What a nanobody needs to hold a phage connector protein

The surface in question is a mostly helical face of a phage gp6-like head-tail connector protein from unclassified Microbacterium. The binder covers a greasy groove on that face, the acidic side chains around it, the chain's very start and a short loop nearby. The binder is a nanobody, which reaches the target through three loops, CDR1, CDR2 and CDR3. Every structure and every binding outcome described here is computed; none has been measured at the bench.

Target sequence: MITLADLKAYLDIESTKDDPFIGACAATADALLGAYVGDAVVPEVILERAALEVGAELFIRRATRGANAGQIGTLEGPTFRTARDPLTGVYAMLAPFVGPGVA
Starting nanobody: QVQLVESGGGLVQAGGSLRLSCTASGRDVSTLSMAWFRQAPGKERDRVSAISRMFSQTWYHDSVKGRFTISRDNAKNTVYLQMNSLKPEDTAVYYCAATDKFSIDVDGEYDYWGQGTQVTVSS

Predicted complex (target, then binder):
């Protein structure tokens, strides 16, 4: 799992106000990437960047959730981009290592 | 600074079980790749098992597969090695080690070491 400190630095956050949620984003990013990567061998720098990107995406989604709340939506909701996979931004960097059958 | 303290070593009969514990201070074990090494008299120190900081991927030396299980307890900040079906050749000093590196699939250097705990398996 990436550290809370590294994810905060990546997000440019100095306050401790959101530390519990940022920590949860790091843990969730670890679980999601673990399920995707499986037993694949991925270079350390790629793993670190992917975990930071996914953790940051999860954090940012909370911020945009309020922005979408005012839209009239379907039963699926105002699309908090919950239909959008939080791994979308990292598939290209992981693809060479995870293999063509998993993408 | 990370400090590692091993416990749970001792004398056990062949076929018996022991659980080793490695408690960390100064850092959360969820953010460390950790391993158990062992060194028998007159032999080199060998990696027995490891657990990665990323995704908790585990690795086992072929000589211990199916008998040993590595696990992590974040609430206790502790990594365990459950050793079952122990054999006299498992007799060694067992060391806990940790690194900031994400992967455990290569021969990596470990940055932090415990002092070791003796495991003795009698026939």
């Amino acid at each position: 799992m990436i550290t809370l400190a590294d994810l905060k630095a990546y997000l440019d956050i100095e306050s401790t106000k959101d530390d519990p949620f940022i920590g949860a984003c790091a843990a969730t990013a670890d679980a999601l990437l673990g399920a995707y990567v499986g037993d694949a061998v991925v270079p350390e720098v790629i793993l670190e960047r992917a975990a930071l990107e996914v953790g940051a995406e999860l954090f940012i989604r909370r911020a945009t959730r309020g922005a979408n709340a005012g839209q009239i939506g379907t039963l699926e909701g105002p699309t908090f981009r919950t239909a959008r996979d939080p791994l979308t931004g990292v598939y290209a960097m992981l693809a060479p290592f995870v293999g063509p059958g998993v993408a | 600074q990370v400090q590692l303290v091993e416990s749970g070593g001792g004398l056990v009969q062949a076929g018996g079980s022991l659980r080793l514990s490695c408690t960390a201070s100064g850092r959360d074990v969820s953010t460390l790749s950790m391993a158990w090494f062992r060194q028998a008299p007159g032999k080199e120190r060998d990696r027995v098992s490891a657990i990665s900081r990323m995704f908790s991927q585990t690795w086992y030396h072929d000589s211990v597969k199916g008998r040993f299980t590595i696990s992590r307890d974040n609430a206790k900040n502790t990594v365990y090695l459950q050793m079952n079906s122990l054999k006299p050749e498992d007799t060694a000093v067992y060391y806990c080690a940790a690194t900031d590196k994400f992967s455990i699939d290569v021969d990596g250097e470990y940055d932090y070491w415990g002092q070791g705990t003796q495991v003795t398996v009698s026939s």

Numbering runs sequentially along each chain. On the target, D30, L33, G34, V37, E44, L47, E48 and A51 lie in helices, while M1 to T3 and G38 to V41 lie in loops. In the starting model, binder F55 (CDR2) fills the groove between target D30, L33, G34, V37 and L47, and its backbone hydrogen-bonds to D30. Binder F102 (CDR3) lies against target E44, L47 and E48. Binder S30, T31, R53 and M54 meet the target's first residues, and Q57 reaches G38.

Each variant is compared with the incumbent, the best design so far. A variant that ranks higher becomes the incumbent and its mutations carry forward; otherwise they are dropped.

What happens when CDR1, CDR2 and CDR3 all change at once, with T31→S/M54→F/F55→M/D105→R?

Result: this variant is predicted to bind far more weakly. In the incumbent, binder T31 touches target T3, M54 covers M1, F55 fills the groove and D105 grazes V41. The model finds no reliable placement for any replacement. Losing the aromatic ring at 55 may contribute, but four mutations share the blame.

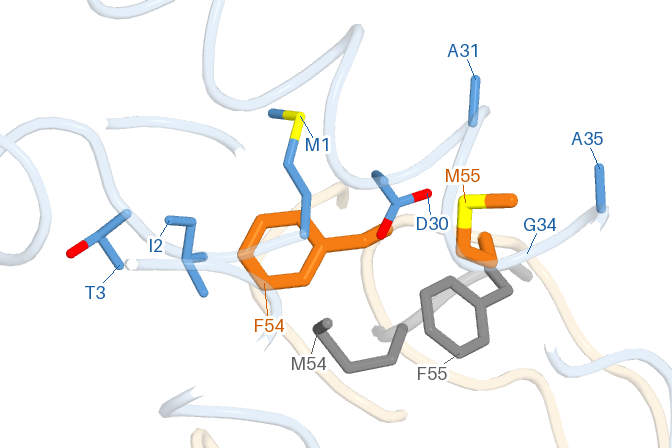
Binder mutations M54→F and F55→M, old side chains gray and new ones orange, laid onto the earlier pose near target M1, I2, T3, D30 and G34 in blue. Only one of the repeated predictions is pictured each time, with dashes for its possible hydrogen bonds; a bond that most other predictions lack is treated as absent in the text.

Does the groove accept methionine when the neighbors differ, as in S30→K/F55→M/F102→L/D105→G?

Result: the variant ranks lower, though not drastically so. Binder S30 had paired backbone to backbone with target M1, and F102 had covered E44, L47 and E48; none of the new residues is placed with confidence. Two aromatic rings disappear together, a plausible but unisolated cause.

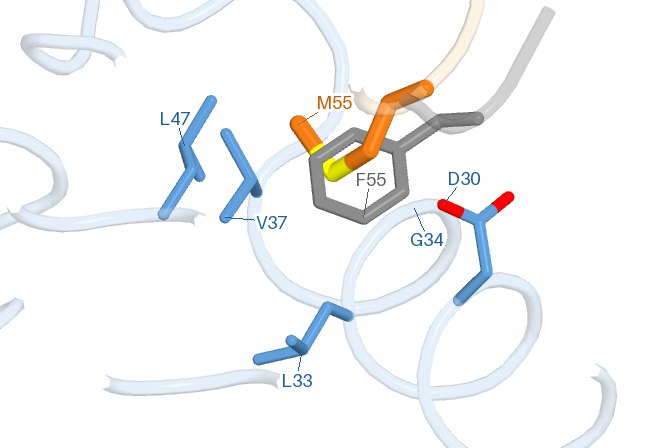
Binder mutation F55→M beside target D30, L33, G34, V37 and L47.

What if F55 stays and the mutations fall around it: M54→F/S56→G in CDR2 and S103→N/V106→S in CDR3?

Result: the calculation strongly disfavors it. Binder M54 had covered target M1 and S103 had grazed E44, while S56 and V106 had no steady contact. With no trustworthy pose for the variant, the contacts do not say which mutation does the harm.

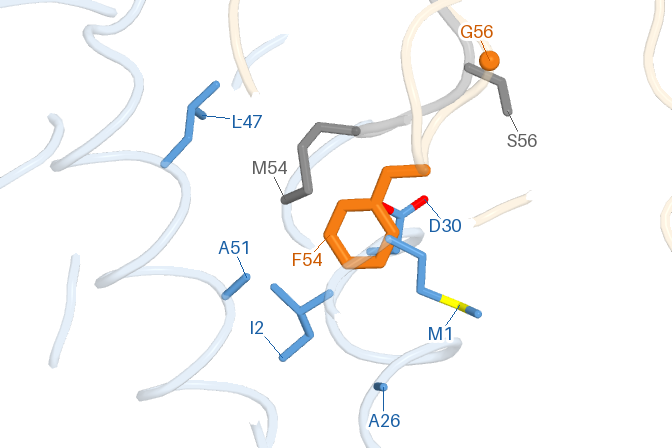
Binder mutations M54→F and S56→G, laid onto the earlier pose near target M1, I2, D30, L47 and A51.

Now a single mutation at the far end of CDR2: can an aromatic ring serve at position 57, as Q57→F?

Result: predicted affinity decreases sharply. The side chain of binder Q57 hydrogen-bonds to the backbone of target G38, and F57 finds no dependable position. The likely reason is polarity, since phenylalanine's side chain cannot replace that hydrogen bond.

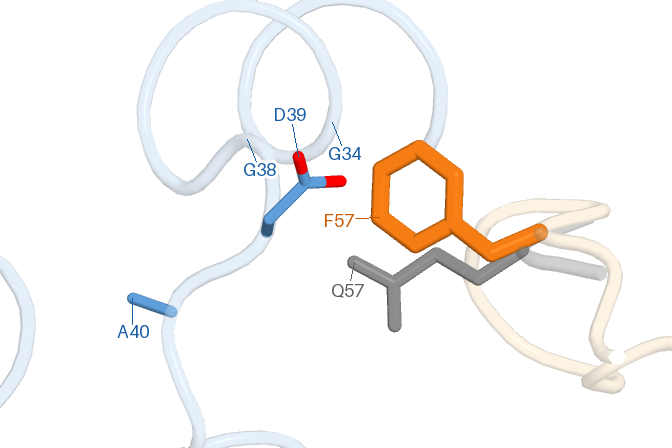
Binder mutation Q57→F, laid onto the earlier pose near target G34, G38, D39 and A40.

And a single mutation in the groove: would a small polar side chain do, as F55→N?

Result: far worse, by prediction. Binder F55 had touched target D30, L33, G34, V37 and L47, and N55 has no confident placement there. Asparagine probably suits this greasy pocket poorly because it is polar and has no ring.

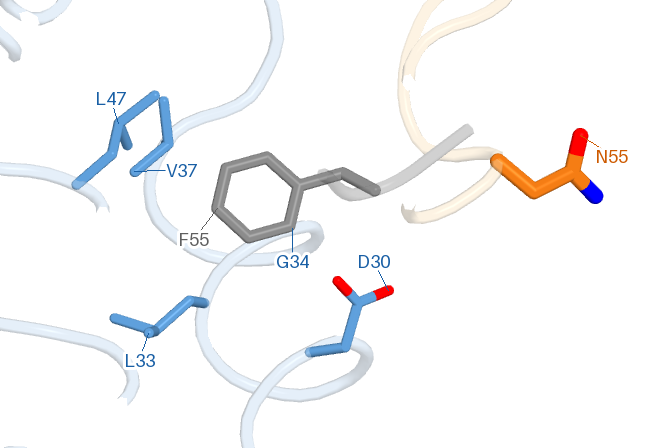
Binder mutation F55→N, laid onto the earlier pose near target D30, L33, G34, V37 and L47.

Could a positive charge at 57 help, in the combination T31→S/F55→M/Q57→R/D105→R?

Result: the variant ranks far lower than the incumbent. It gives up binder F55's groove contacts, T31's touch on target T3 and Q57's bond to G38, with no settled pose in exchange. The missing ring at 55 is again a possible cause, and R57 cannot be judged from this mixture.

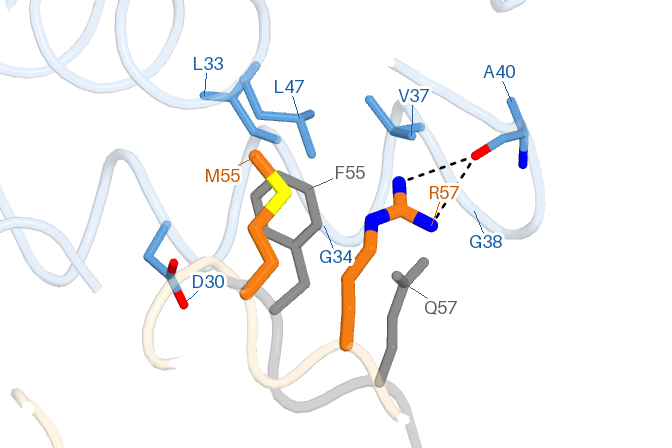
Binder mutations F55→M and Q57→R near target D30, L33, V37, G38 and A40.

What if arginine at 57 comes with F55 intact, as S33→N/M54→F/Q57→R/D100→E?

Result: this variant is favored by the calculation and becomes the incumbent, all four mutations carried forward. Binder N33 now hydrogen-bonds to target E44. F54 covers M1, I2, E44, L47 and E48, where M54 reached only M1. R57's side chain bonds to the backbones of G38 and A40 and lies against D39, while E100 just grazes E44. The unchanged R53 gains salt bridges to E44 and E48 but loses its side-chain bond to M1's backbone, and F102 no longer rests on E44. Positive charge meeting an acidic surface probably helps, though the four mutations share the credit.

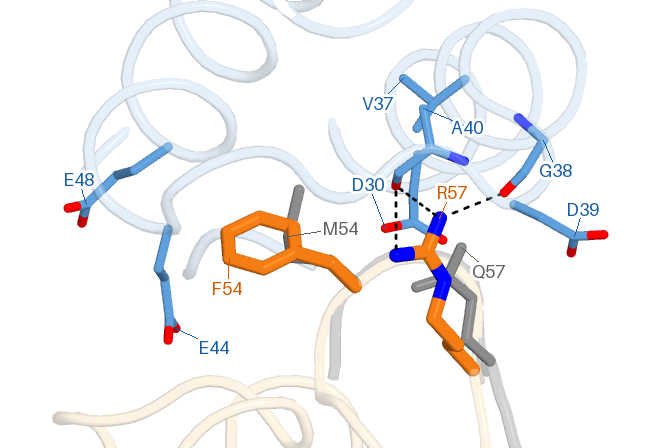
Binder mutations M54→F and Q57→R near target D30, G38, D39, A40, E44 and E48.

Binder E100 sits in CDR3 near an acidic target residue. What does reversing its charge do, as E100→R?

Result: predicted affinity drops a long way. E100 had only a glancing contact with target E44, and R100 has no reliable pose. Opposite charges should attract, so the contacts leave this loss unexplained.

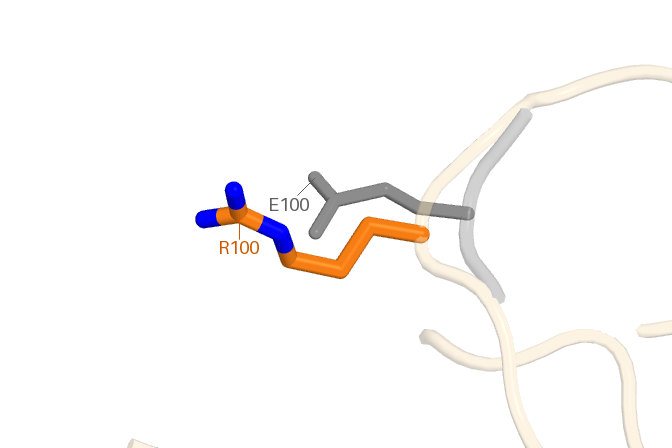
Binder mutation E100→R, laid onto the earlier pose, with no target residue close enough to be drawn.

With the new incumbent in place, is the groove any more tolerant, as F55→P?

Result: no; the variant is predicted to bind far more weakly. F55 still held the same five target residues, D30, L33, G34, V37 and L47, and P55 cannot be placed with confidence. Proline, too, lacks an aromatic ring, the simplest explanation.

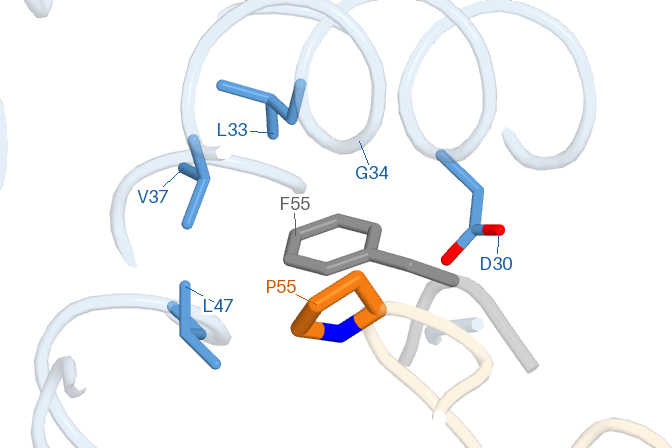
Binder mutation F55→P, laid onto the earlier pose near target D30, L33, G34, V37 and L47.

What about a larger ring next door with other changes around it: F54→W/F55→T/R57→E in CDR2 and K101→I in CDR3?

Result: the calculation disfavors this heavily. The contacts of binder F54, F55 and R57 all give way to an unsettled pose, as does K101's light touch on target E44. E57 would put a negative charge near D39, a likely penalty, but tryptophan at 54 gets no fair hearing here.

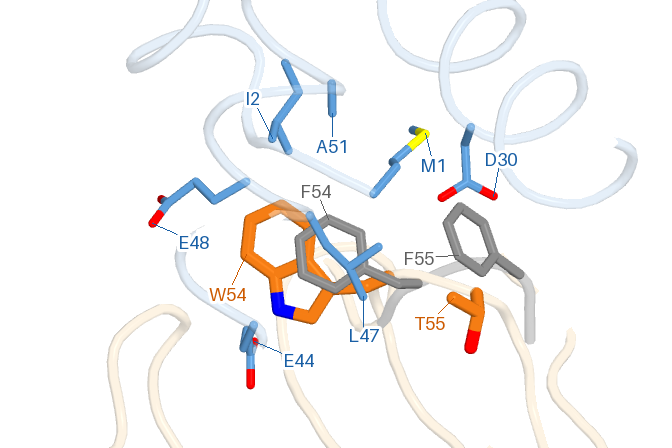
Binder mutations F54→W and F55→T, laid onto the earlier pose near target M1, I2, D30, E44 and L47.

How much does R57 matter by itself, tested as R57→V?

Result: a great deal, since the variant ranks far lower. R57 had bonded to the backbones of target G38 and A40 and lain against D39; V57 has no dependable placement. Valine has neither the charge nor the hydrogen-bonding side chain, which probably accounts for the loss.

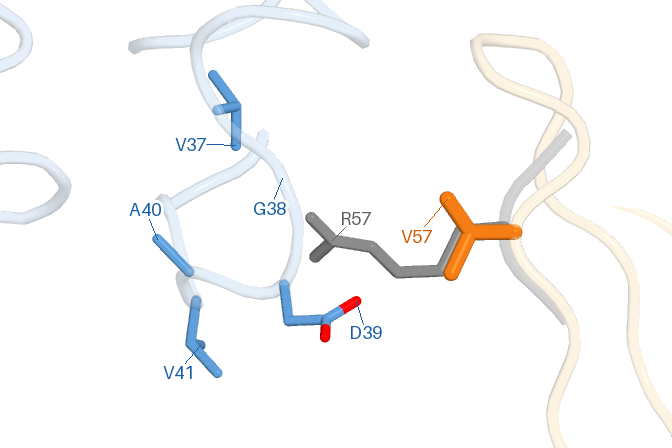
Binder mutation R57→V, laid onto the earlier pose near target V37, G38, D39, A40 and V41.

Back in CDR3, what does a neutral aromatic residue do at position 100, as E100→Y?

Result: it is predicted to bind more tightly, so Y100 joins the incumbent. Yet E100's faint contact with target E44 disappears and Y100 makes no steady contact of its own. The contacts do not explain this gain.

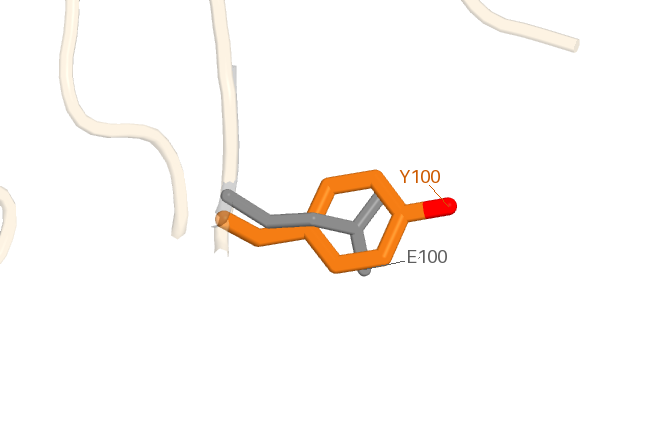
Binder mutation E100→Y, with no target residue close enough to be drawn.

Would a closer approach to target E44 from CDR3 help, as S103→D?

Result: the variant ranks lower. D103 does get closer than S103, lying against E44 with a backbone hydrogen bond to it. But two negative charges now sit side by side, which probably costs more than the contact earns. Binder R57 also loses its bond to G38 and its contact with D39.

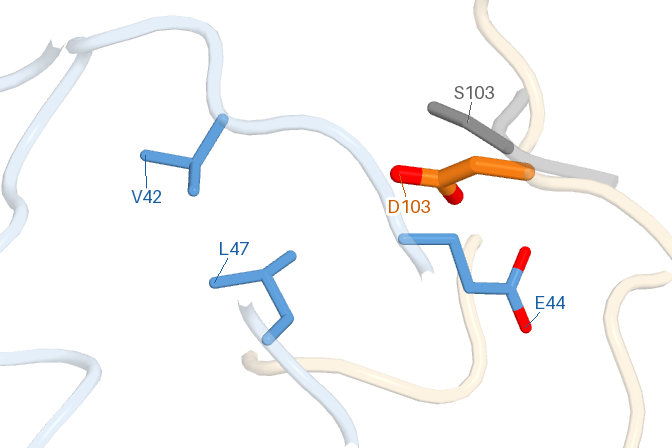
Binder mutation S103→D near target V42, E44 and L47.

What if charges are rearranged across the interface, as S30→D/R53→E/F54→R/F102→L?

Result: far weaker binding is predicted. Binder R53 had formed salt bridges with target E44 and E48, F54 had spread over M1, I2, E44, L47 and E48, and no replacement is confidently placed. E53 would face those two glutamates with like charge, a probable but unisolated cause.

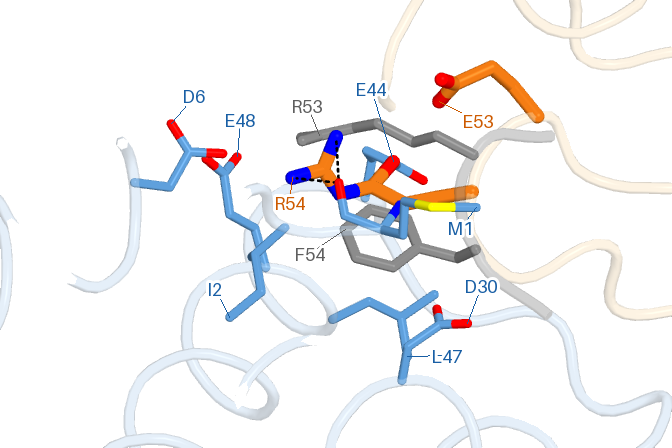
Binder mutations R53→E and F54→R near target M1, I2, E44, L47 and E48.

Can two earlier residues return alongside new ones, as N33→S/R57→Q/T99→D/S103→N?

Result: the predicted ranking falls far below the incumbent's. The variant removes N33's bond to target E44 and R57's contacts with G38, D39 and A40, and its pose is unresolved. Losing the positive charge near D39 may matter, but the mutations cannot be separated.

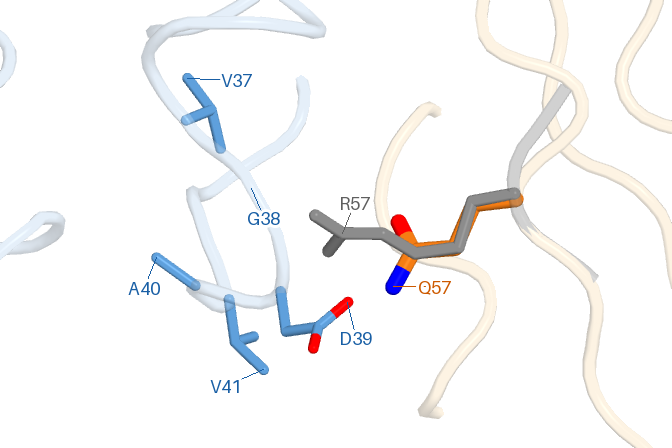
Binder mutation R57→Q, laid onto the earlier pose near target V37, G38, D39, A40 and V41.

Finally, does a bulkier greasy side chain fare differently at 57, as R57→I?

Result: it is strongly disfavored too, and the incumbent stands. I57 has no trustworthy pose to replace R57's contacts with target G38, D39 and A40. Like valine, isoleucine offers neither charge nor a hydrogen-bonding side chain.

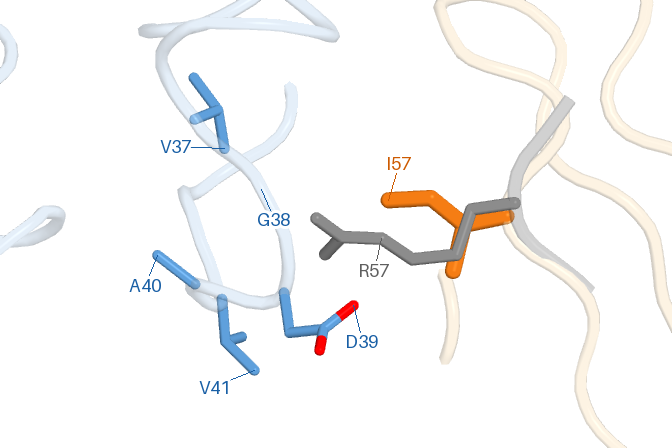
Binder mutation R57→I, laid onto the earlier pose near target V37, G38, D39, A40 and V41.

The best design therefore carries S33→N, M54→F, Q57→R and D100→Y. It ranks far above the starting design, with a predicted interface of moderate confidence.

Final nanobody: QVQLVESGGGLVQAGGSLRLSCTASGRDVSTLNMAWFRQAPGKERDRVSAISRFFSRTWYHDSVKGRFTISRDNAKNTVYLQMNSLKPEDTAVYYCAATYKFSIDVDGEYDYWGQGTQVTVSS

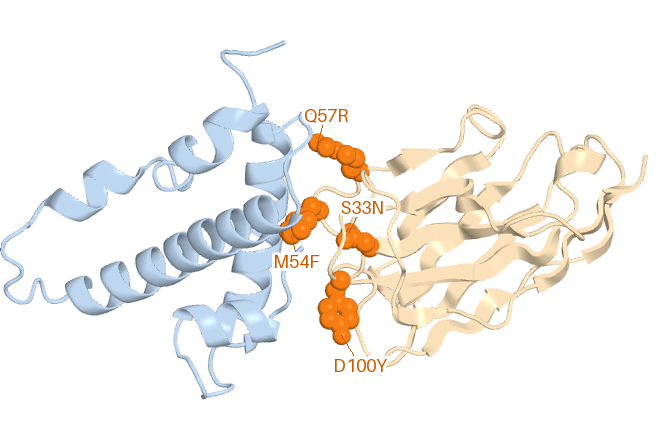
The whole final complex, target pale blue and binder pale orange, with the side chains that differ from the start as orange spheres.

What, then, does this target want from a binder? The predictions favor phenylalanine at 55 to fill the groove: asparagine and proline fail there alone, and methionine and threonine appear only in losing combinations. At 57 they favor arginine, long, positive and able to hydrogen-bond beside target D39; valine and isoleucine each fail alone. Phenylalanine at 54, arginine at 53 and asparagine at 33 suit the patch around target E44 and E48, though none has been tested singly, and M54→F also appears in losing mixtures. Tyrosine is favored at 100 for reasons the contacts do not show. What to avoid is clearest at 103, where added negative charge near target E44 is disfavored; negative charge at 53 or 57 looks unwise too, on evidence from combinations only.